Student: The target is a site-specific adenine DNA methyltransferase from Methanoculleus chikugoensis, possibly just one domain: MVNIPIPLEWTNTQDRMVELVGSMLKLHKDLHSAKTDHEKSLIQRRIDATDKRIDQLVYRLYGLTDKEIGIVEGGTK

The starting nanobody, numbered sequentially rather than by an antibody scheme: QVQLQESGGGLVQAGGSLRLSCKASGITFRFNPTTWYRQAPGKERELVALILTRGRTVTVDSVKGRFTISRDNVQNTVYLEMNNLKPEDTAVYYCNALDLLLFREYWGQGTQVTVSS

In silico complex, binder last:
């Protein structure tokens, strides 16, 4: 398992992470403002997808192997 | 100001259970990964469990099946449920949050867990 200091090679990943987290914040604001169940459902799907992308970058920050990521994401184990 | 406050530690007999809490202000656990670390006397601080933004969790092998990390997004609180405690689990337990926008870690002051045989 990994110990966390933030590695220097994170600069490109950092830019992607900031974009995704910013998108997540906007999506949650939009969800709060949505008026219909249909709109809320569409926004929630985008939240779920963005969450998954954030987690993929976080797995790499923590140094998880592809096998470990598969276990965490799979739900079958 | 970011503040993390752990609570719920104490003295417990081997085989017992404890639930640690970490309440945050100034940082939102929903959007930032959170970890529990522990440090036993004379040892290096070690990662115990991680909860991700979606709520997926990772636990280290030494506590797998015994410890569970979870999160309450309404209370902005992360928990560590510890079952079947062993004397080797004795340590100060620390909550850590990683702010993904600032790439900055924040630490609580820790809570002592002591497991007697």
């Amino acid at each position: 398992m990994v110990n966390i200091p933030i590695p220097l090679e994170w600069t490109n990943t950092q830019d992607r992470m900031v974009e995704l987290v910013g998108s997540m914040l906007k999506l949650h604001k939009d969800l709060h403002s949505a008026k219909t169940d249909h709109e809320k459902s569409l926004i929630q799907r985008r939240i779920d997808a963005t969450d998954k992308r954030i987690d993929q970058l976080v797995y790499r920050l923590y140094g998880l192997t592809d096998k470990e990521i598969g276990i965490v994401e799979g739900g079958t184990k | 100001q970011v503040q993390l406050q752990e609570s719920g530690g104490g003295l417990v007999q081997a085989g017992g259970s404890l639930r640690l809490s970490c309440k945050a202000s100034g940082i939102t656990f929903r959007f930032n990964p959170t970890t529990w670390y522990r440090q036993a006397p004379g040892k290096e601080r070690e990662l115990v469990a991680l909860i991700l933004t979606r709520g997926r969790t990772v636990t280290v092998d030494s506590v797998k099946g015994r410890f569970t990390i979870s999160r309450d997004n309404v209370q902005n609180t992360v928990y560590l449920e510890m079952n079947n405690l062993k004397p080797e689990d004795t340590a100060v337990y620390y909550c850590n949050a990683l702010d993904l926008l600032l790439f900055r870690e924040y630490w609580g002051q820790g809570t002592q867990v002591t497991v007697s045989s």

How does it sit?

Tutor: All structures and binding effects here are computed, not measured. The binder lies across a mostly helical surface. CDR3 covers the target's W10, Q14, M17 and V21, while CDR2 meets its acidic D51, D55 and E73. CDR1 reaches the target's M24, H28 and D51, and the binder's T35, L47 and L50 surround the target's Y62.

Student: The first variant is T59L, at a CDR2 position with no steady target contact. Should I prioritize it?

Tutor: Yes, predicted binding rises, and it becomes the template, the best design so far and the base for further substitutions. The leucine makes no steady contact either, so contacts don't explain the gain.

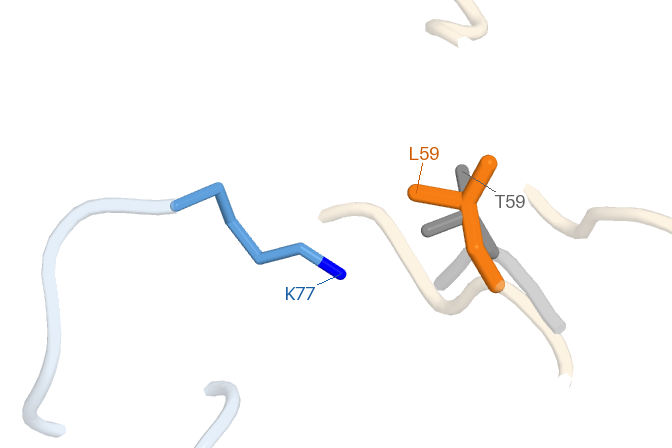
T59L near the target's K77, with the old side chain gray, the new one orange and target residues blue. Dashes in these pictures mark polar contacts in a single prediction; the description keeps to bonds found in a majority of the models.

Student: Next is T57D+L101E+E105M. The binder's T57 grazes the target's V72, L101 rests on its V18 and V21, and E105 has no steady partner. Gain, loss or wash?

Tutor: A predicted loss, so the template stays. M105 reaches the target's P7, W10, L61 and Y62, but D57 has no steady contact and E101 only skims V21 and L25. The pose shifts, and CDR1 loses its D51 salt bridge and its packing on M24 and H28, which may outweigh the new contacts.

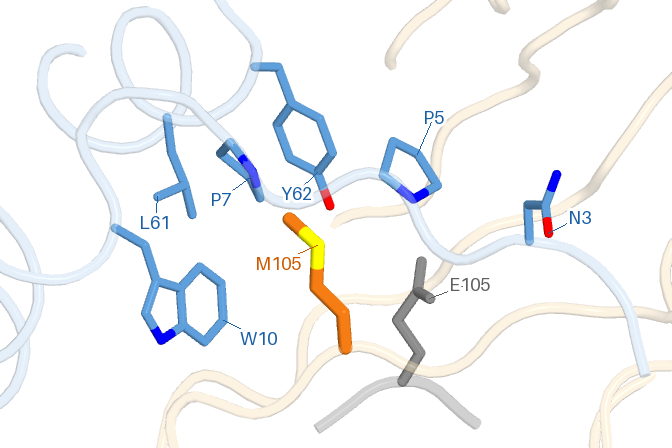
E105M with the target's P7, W10, L61 and Y62.

Student: In T53R+F103M+E105M, the old T53 hydrogen-bonds to the target's D51 and D55, F103 lies on its Q14, M17 and L61, and E105 is unengaged. How would you classify the effect on binding?

Tutor: Increased, by prediction, giving a new template. M103 contacts the target's W10, Q14 and M17, and M105 its W10 and Y62. The same CDR1 contacts vanish as the pose shifts, but now R53 supplies a salt bridge to D51. That may compensate, while flexible methionines suit the aromatic patch.

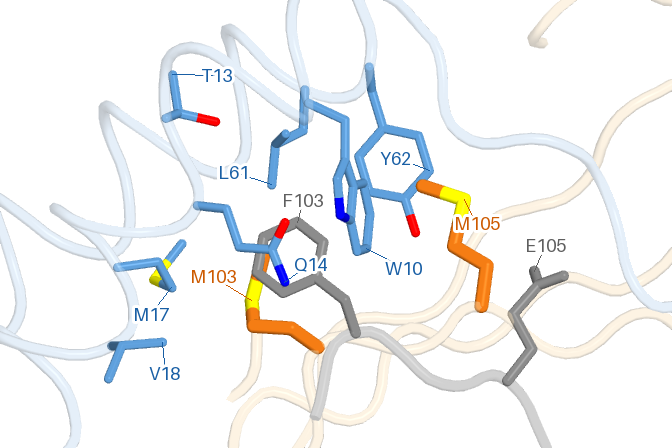
F103M and E105M with the target's W10, Q14, M17 and Y62.

Student: What about V58L+L100I? The binder's V58 touches the target's L64, and L100 its M17. Stronger or weaker?

Tutor: Stronger in the model, and both are carried forward. The binder's L58 spans the target's L64, E68, I71 and V72, while I100 covers M17 and V21. Both plausibly fill nonpolar surface better, though their shares can't be separated.

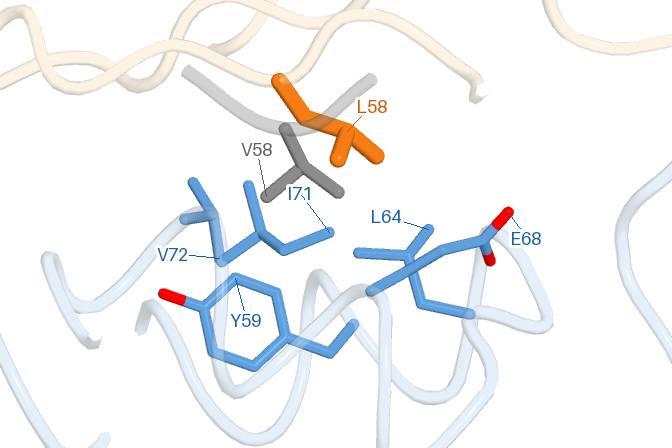
V58L with the target's L64, E68, I71 and V72.

Student: Now L58V+I100L+M105E. L58 and I100 have the contacts you just described, and M105 lies against the target's I6 and Y62. Which way would binding move, if at all?

Tutor: Sharply downward in the prediction, so the template stands. The valine keeps only the target's L64 and V72, L100 trades its V21 for its V58, and E105 finds no partner. The binder's D61 also loses a salt bridge to K67, and N96 a hydrogen bond to Y62. Thinner hydrophobic coverage probably contributes.

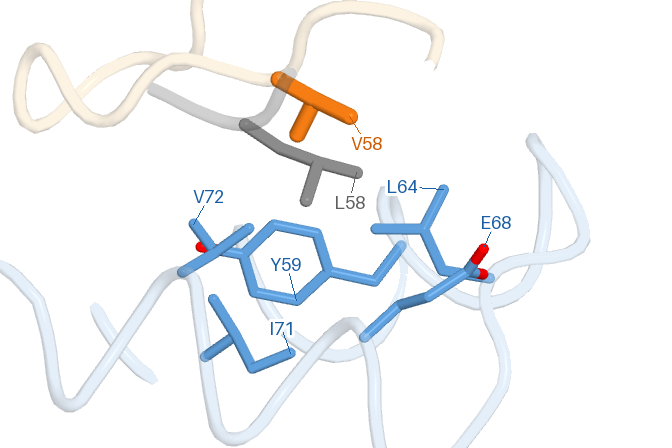
L58V with the target's L64, E68, I71 and V72.

Student: Take L50I+R53N+R54K+L101F. L50 sits on the target's Y62, R53 pairs with its D51, R54 with D48 and D51, and L101 touches V21. Does this one deserve priority?

Tutor: No, predicted binding falls, and we keep the template. I50, K54 and F101 retain their predecessors' partners, but N53 only brushes the target's D51 and D55. The missing salt bridge is the likeliest cause, although the binder's L52 also slips off D55.

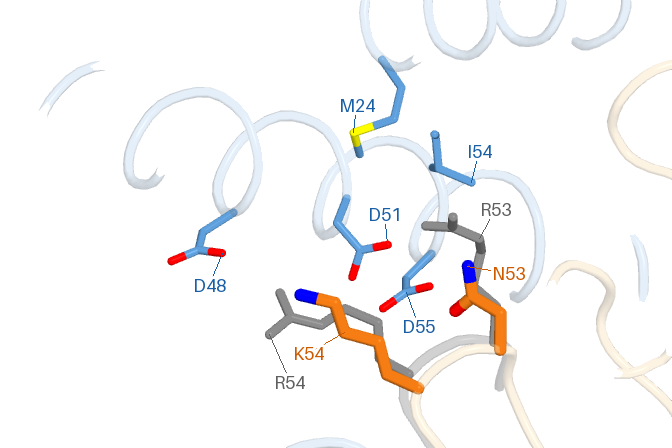
R54K and R53N with the target's D48, D51 and D55.

Student: A quick check on P33S+R54P+T57V+R104K. P33 contacts the target's V58, R54 bridges to its D48 and D51, T57 grazes V72, and R104 grazes W10. Gain, loss or wash?

Tutor: A large predicted loss, so none is kept. S33 hydrogen-bonds to the target's Y62, and V57 and K104 remain marginal. P54 loses steady contact, while the binder's R53 switches from D51 to D55. Proline removes a positive charge and restricts the backbone, either of which could unsettle CDR2.

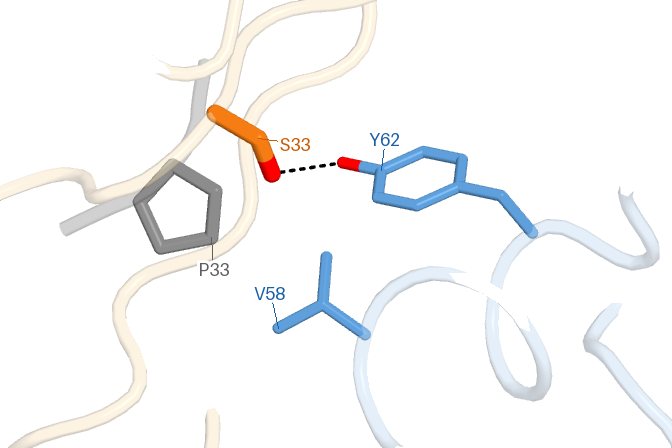
P33S with the target's V58 and Y62.

Student: For T35M+I100F, T35 starts against the target's Y62, and I100 against its M17 and V21. Is binding increased, decreased or unchanged?

Tutor: Greatly decreased, as computed, and the template remains. The variant can't be placed reliably on the target, so there are no contacts to read. Both substitutions add bulk where side chains already touch, making crowding a reasonable guess.

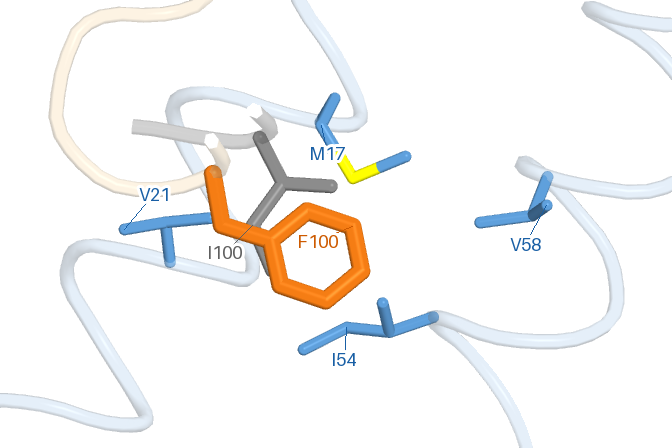
I100F with the target's M17, V21, I54 and V58.

Student: Then T57D+L59T+L98I+L101E. T57 skims the target's V72, L59 has no steady partner, L98 rests on W10 and Y62, and L101 on V21. Stronger or weaker?

Tutor: Predicted stronger, and this becomes the template. I98 adds the target's L61 to W10 and Y62, so its branched shape may fit better. E101 still touches V21, D57 stays marginal and T59 stays unengaged. T57D and L101E appeared earlier in a losing variant, so their effect may depend on the accompanying substitutions.

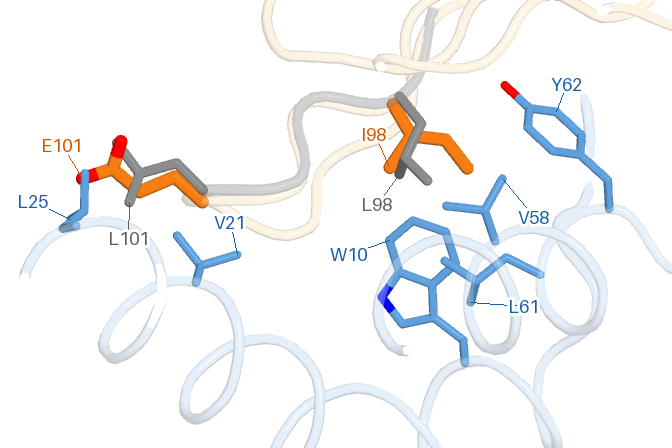
L98I and L101E with the target's W10, V21, L61 and Y62.

Student: Consider R53Y+L58F. R53 pairs with the target's D51, and L58 nestles among its L64, E68, I71 and V72. In what direction would binding go?

Tutor: Steeply downward, by prediction, leaving the template in place. No trustworthy pose emerges. Tyrosine can't replace a salt bridge, and phenylalanine may be too large for the leucine's niche, but either could be responsible.

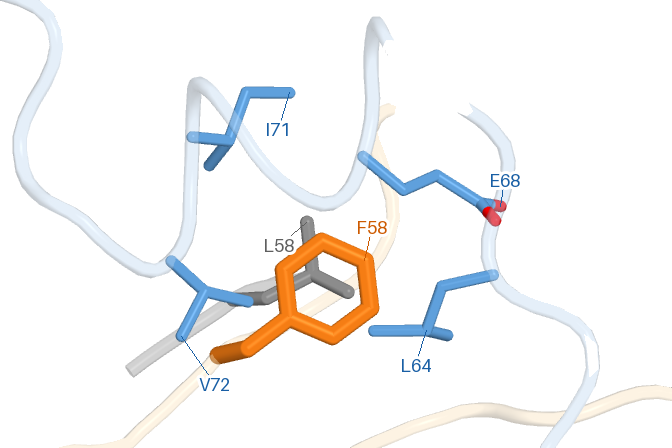
L58F with the target's L64, E68, I71 and V72.

Student: In R53Q+R56Y+I100L+R104Q, R53 gives up its place at the target's D51. R56 touches V72 and hydrogen-bonds to the E73 backbone, I100 covers M17 and V21, and R104 grazes W10. Should I prioritize it?

Tutor: No, binding is expected to fall, so we pass it over. Q53 hydrogen-bonds to the target's D55, Y56 keeps only V72, and Q104 remains peripheral. L100 again leaves the target's V21 for its V58. Losing both the salt bridge and the backbone hydrogen bond probably costs something.

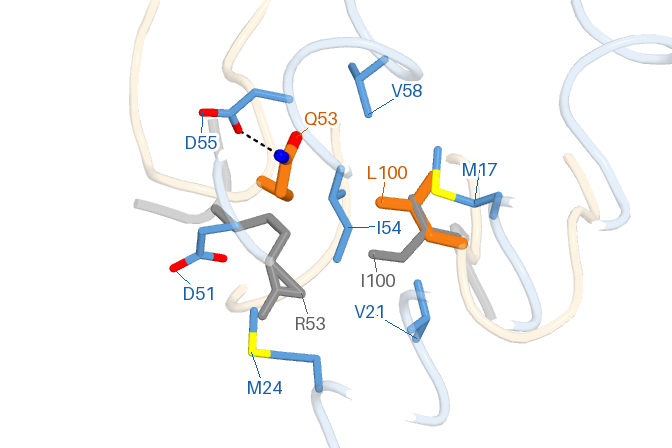
I100L and R53Q with the target's M17, V21, D51 and D55.

Student: L52S replaces a leucine lying across the target's D55, V58, Y59 and V72. Gain, loss or wash?

Tutor: Roughly a wash in the model, so the template keeps L52. Serine hydrogen-bonds to the target's D55, while the binder's L50 picks up Y59 and R54 packs against D55. These may offset the lost hydrophobic contact.

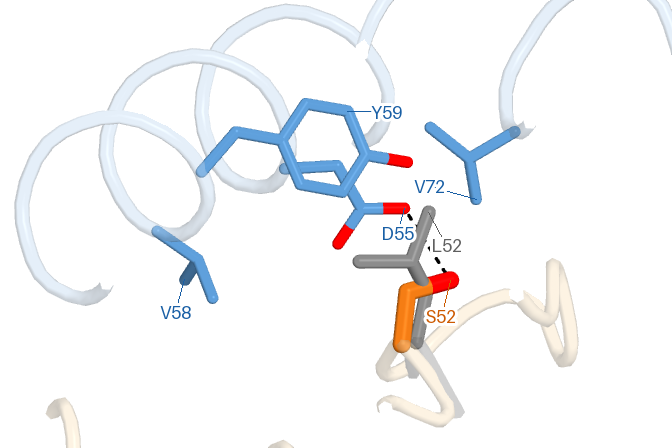
L52S with the target's D55, V58, Y59 and V72.

Student: Next, R54T+D57E+I100T+M105Y. R54 touches the target's D51 and bridges to D55, D57 brushes V72, I100 covers M17 and V21, and M105 sits on W10. How would you classify it?

Tutor: Predicted binding is decreased, and the template holds. Y105 adds the target's N3 and E57 stays marginal, but T54 forms no salt bridge and T100 loses V21. Less charge pairing and a smaller, more polar residue on a hydrophobic patch could both contribute.

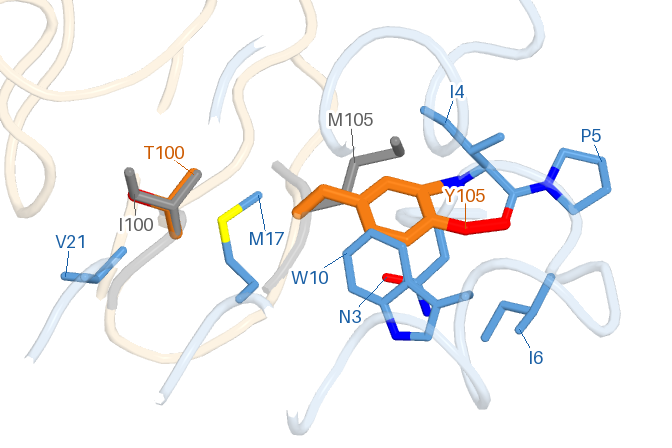
M105Y and I100T with the target's N3, W10, M17 and V21.

Student: And M103F alone? The methionine contacts the target's W10, Q14, M17 and L61. Stronger or weaker?

Tutor: Weaker, as modelled, so methionine stays. Phenylalanine gains the target's T13 but leaves W10, and the binder's I98 and M105 lose W10 too. The rigid ring seems to disrupt how CDR3 gathers around that tryptophan.

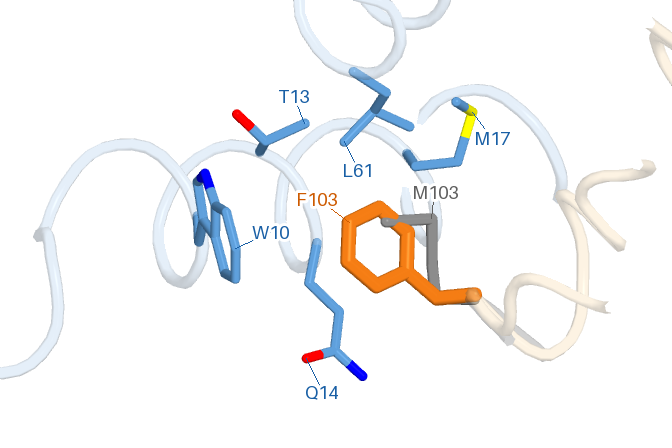
M103F with the target's W10, T13, Q14, M17 and L61.

Student: Now T35S+L52G+R53N+I98L. T35 touches the target's Y62, L52 spans its D55, V58, Y59 and V72, R53 pairs with D51, and I98 meets W10, L61 and Y62. Which way does binding move?

Tutor: Far downward in the prediction, and nothing is carried forward. S35 keeps the target's Y62, G52 hardly reaches D55, and L98 trades the target's L61 for its V58. N53 makes hydrogen bonds but no salt bridge. Since serine was tolerated at 52, lost bulk there seems an insufficient explanation. The missing charge and glycine's flexibility may matter.

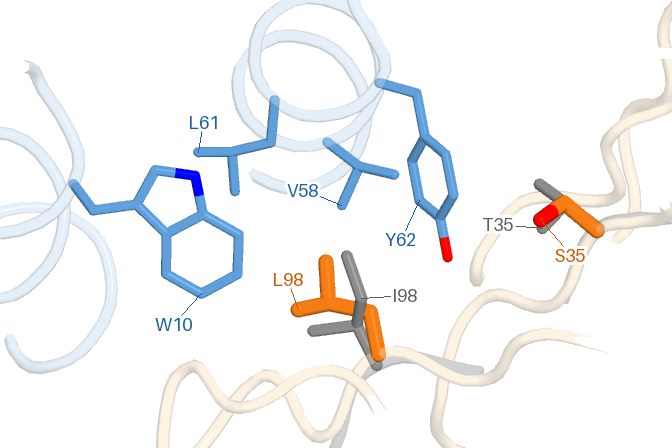
I98L and T35S with the target's W10, V58, L61 and Y62.

Student: Take L50Y+R54E+I98L. L50 rests on the target's Y62 and L64, R54 touches D51 and bridges to D55, and I98 meets W10, L61 and Y62. Is it worth prioritizing?

Tutor: No, predicted binding drops steeply, with no dependable pose, and the template stays. Glutamate could be repelled by the target's aspartates, and tyrosine could crowd Y62, though neither is tested alone.

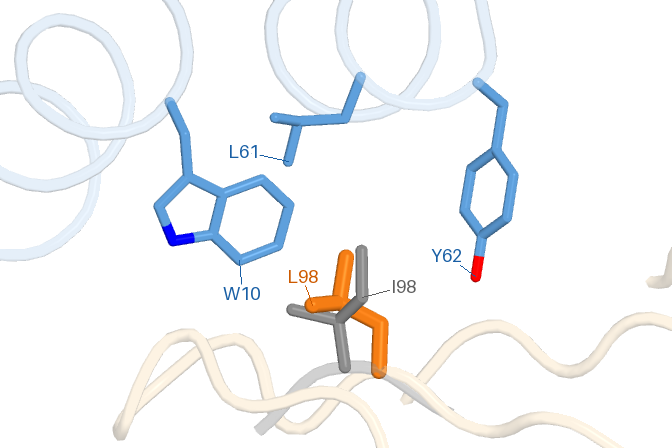
I98L with the target's W10, L61 and Y62.

Student: Which design comes out best overall?

Tutor: The one carrying T53R+T57D+V58L+L98I+L100I+L101E+F103M+E105M. It has a confidently modelled interface and far better predicted binding than the start: QVQLQESGGGLVQAGGSLRLSCKASGITFRFNPTTWYRQAPGKERELVALILRRGRDLTVDSVKGRFTISRDNVQNTVYLEMNNLKPEDTAVYYCNAIDIELMRMYWGQGTQVTVSS

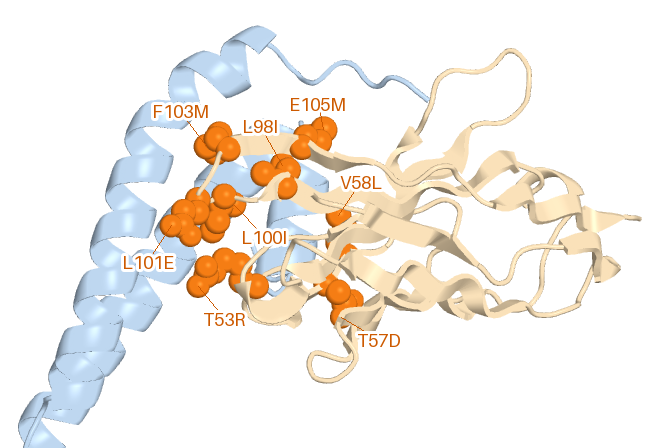
The whole final complex, with the target pale blue, the binder pale orange and side chains that differ from the start as orange spheres.

Student: So what does this target want from a binder?

Tutor: The predictions favor positive charge at binder positions 53 and 54, facing the target's D51 and D55, with R56 reaching the E73 backbone. They also favor medium-sized hydrophobic side chains: L58 against the target's L64, I71 and V72, I100 on its M17 and V21, and I98, M103 and M105 around its W10. The binder's P33, T35, Y37, L50 and N96 enclose the target's Y62. Position 52 tolerates serine, and 57 and 59 make little direct contact.

Avoid phenylalanine at 103, the clearest single-substitution penalty. On evidence from combined substitutions only, the predictions also discourage removing the charge at 53 or 54, shrinking 58 or 100, and adding bulk at 35, 50, 58 or 100.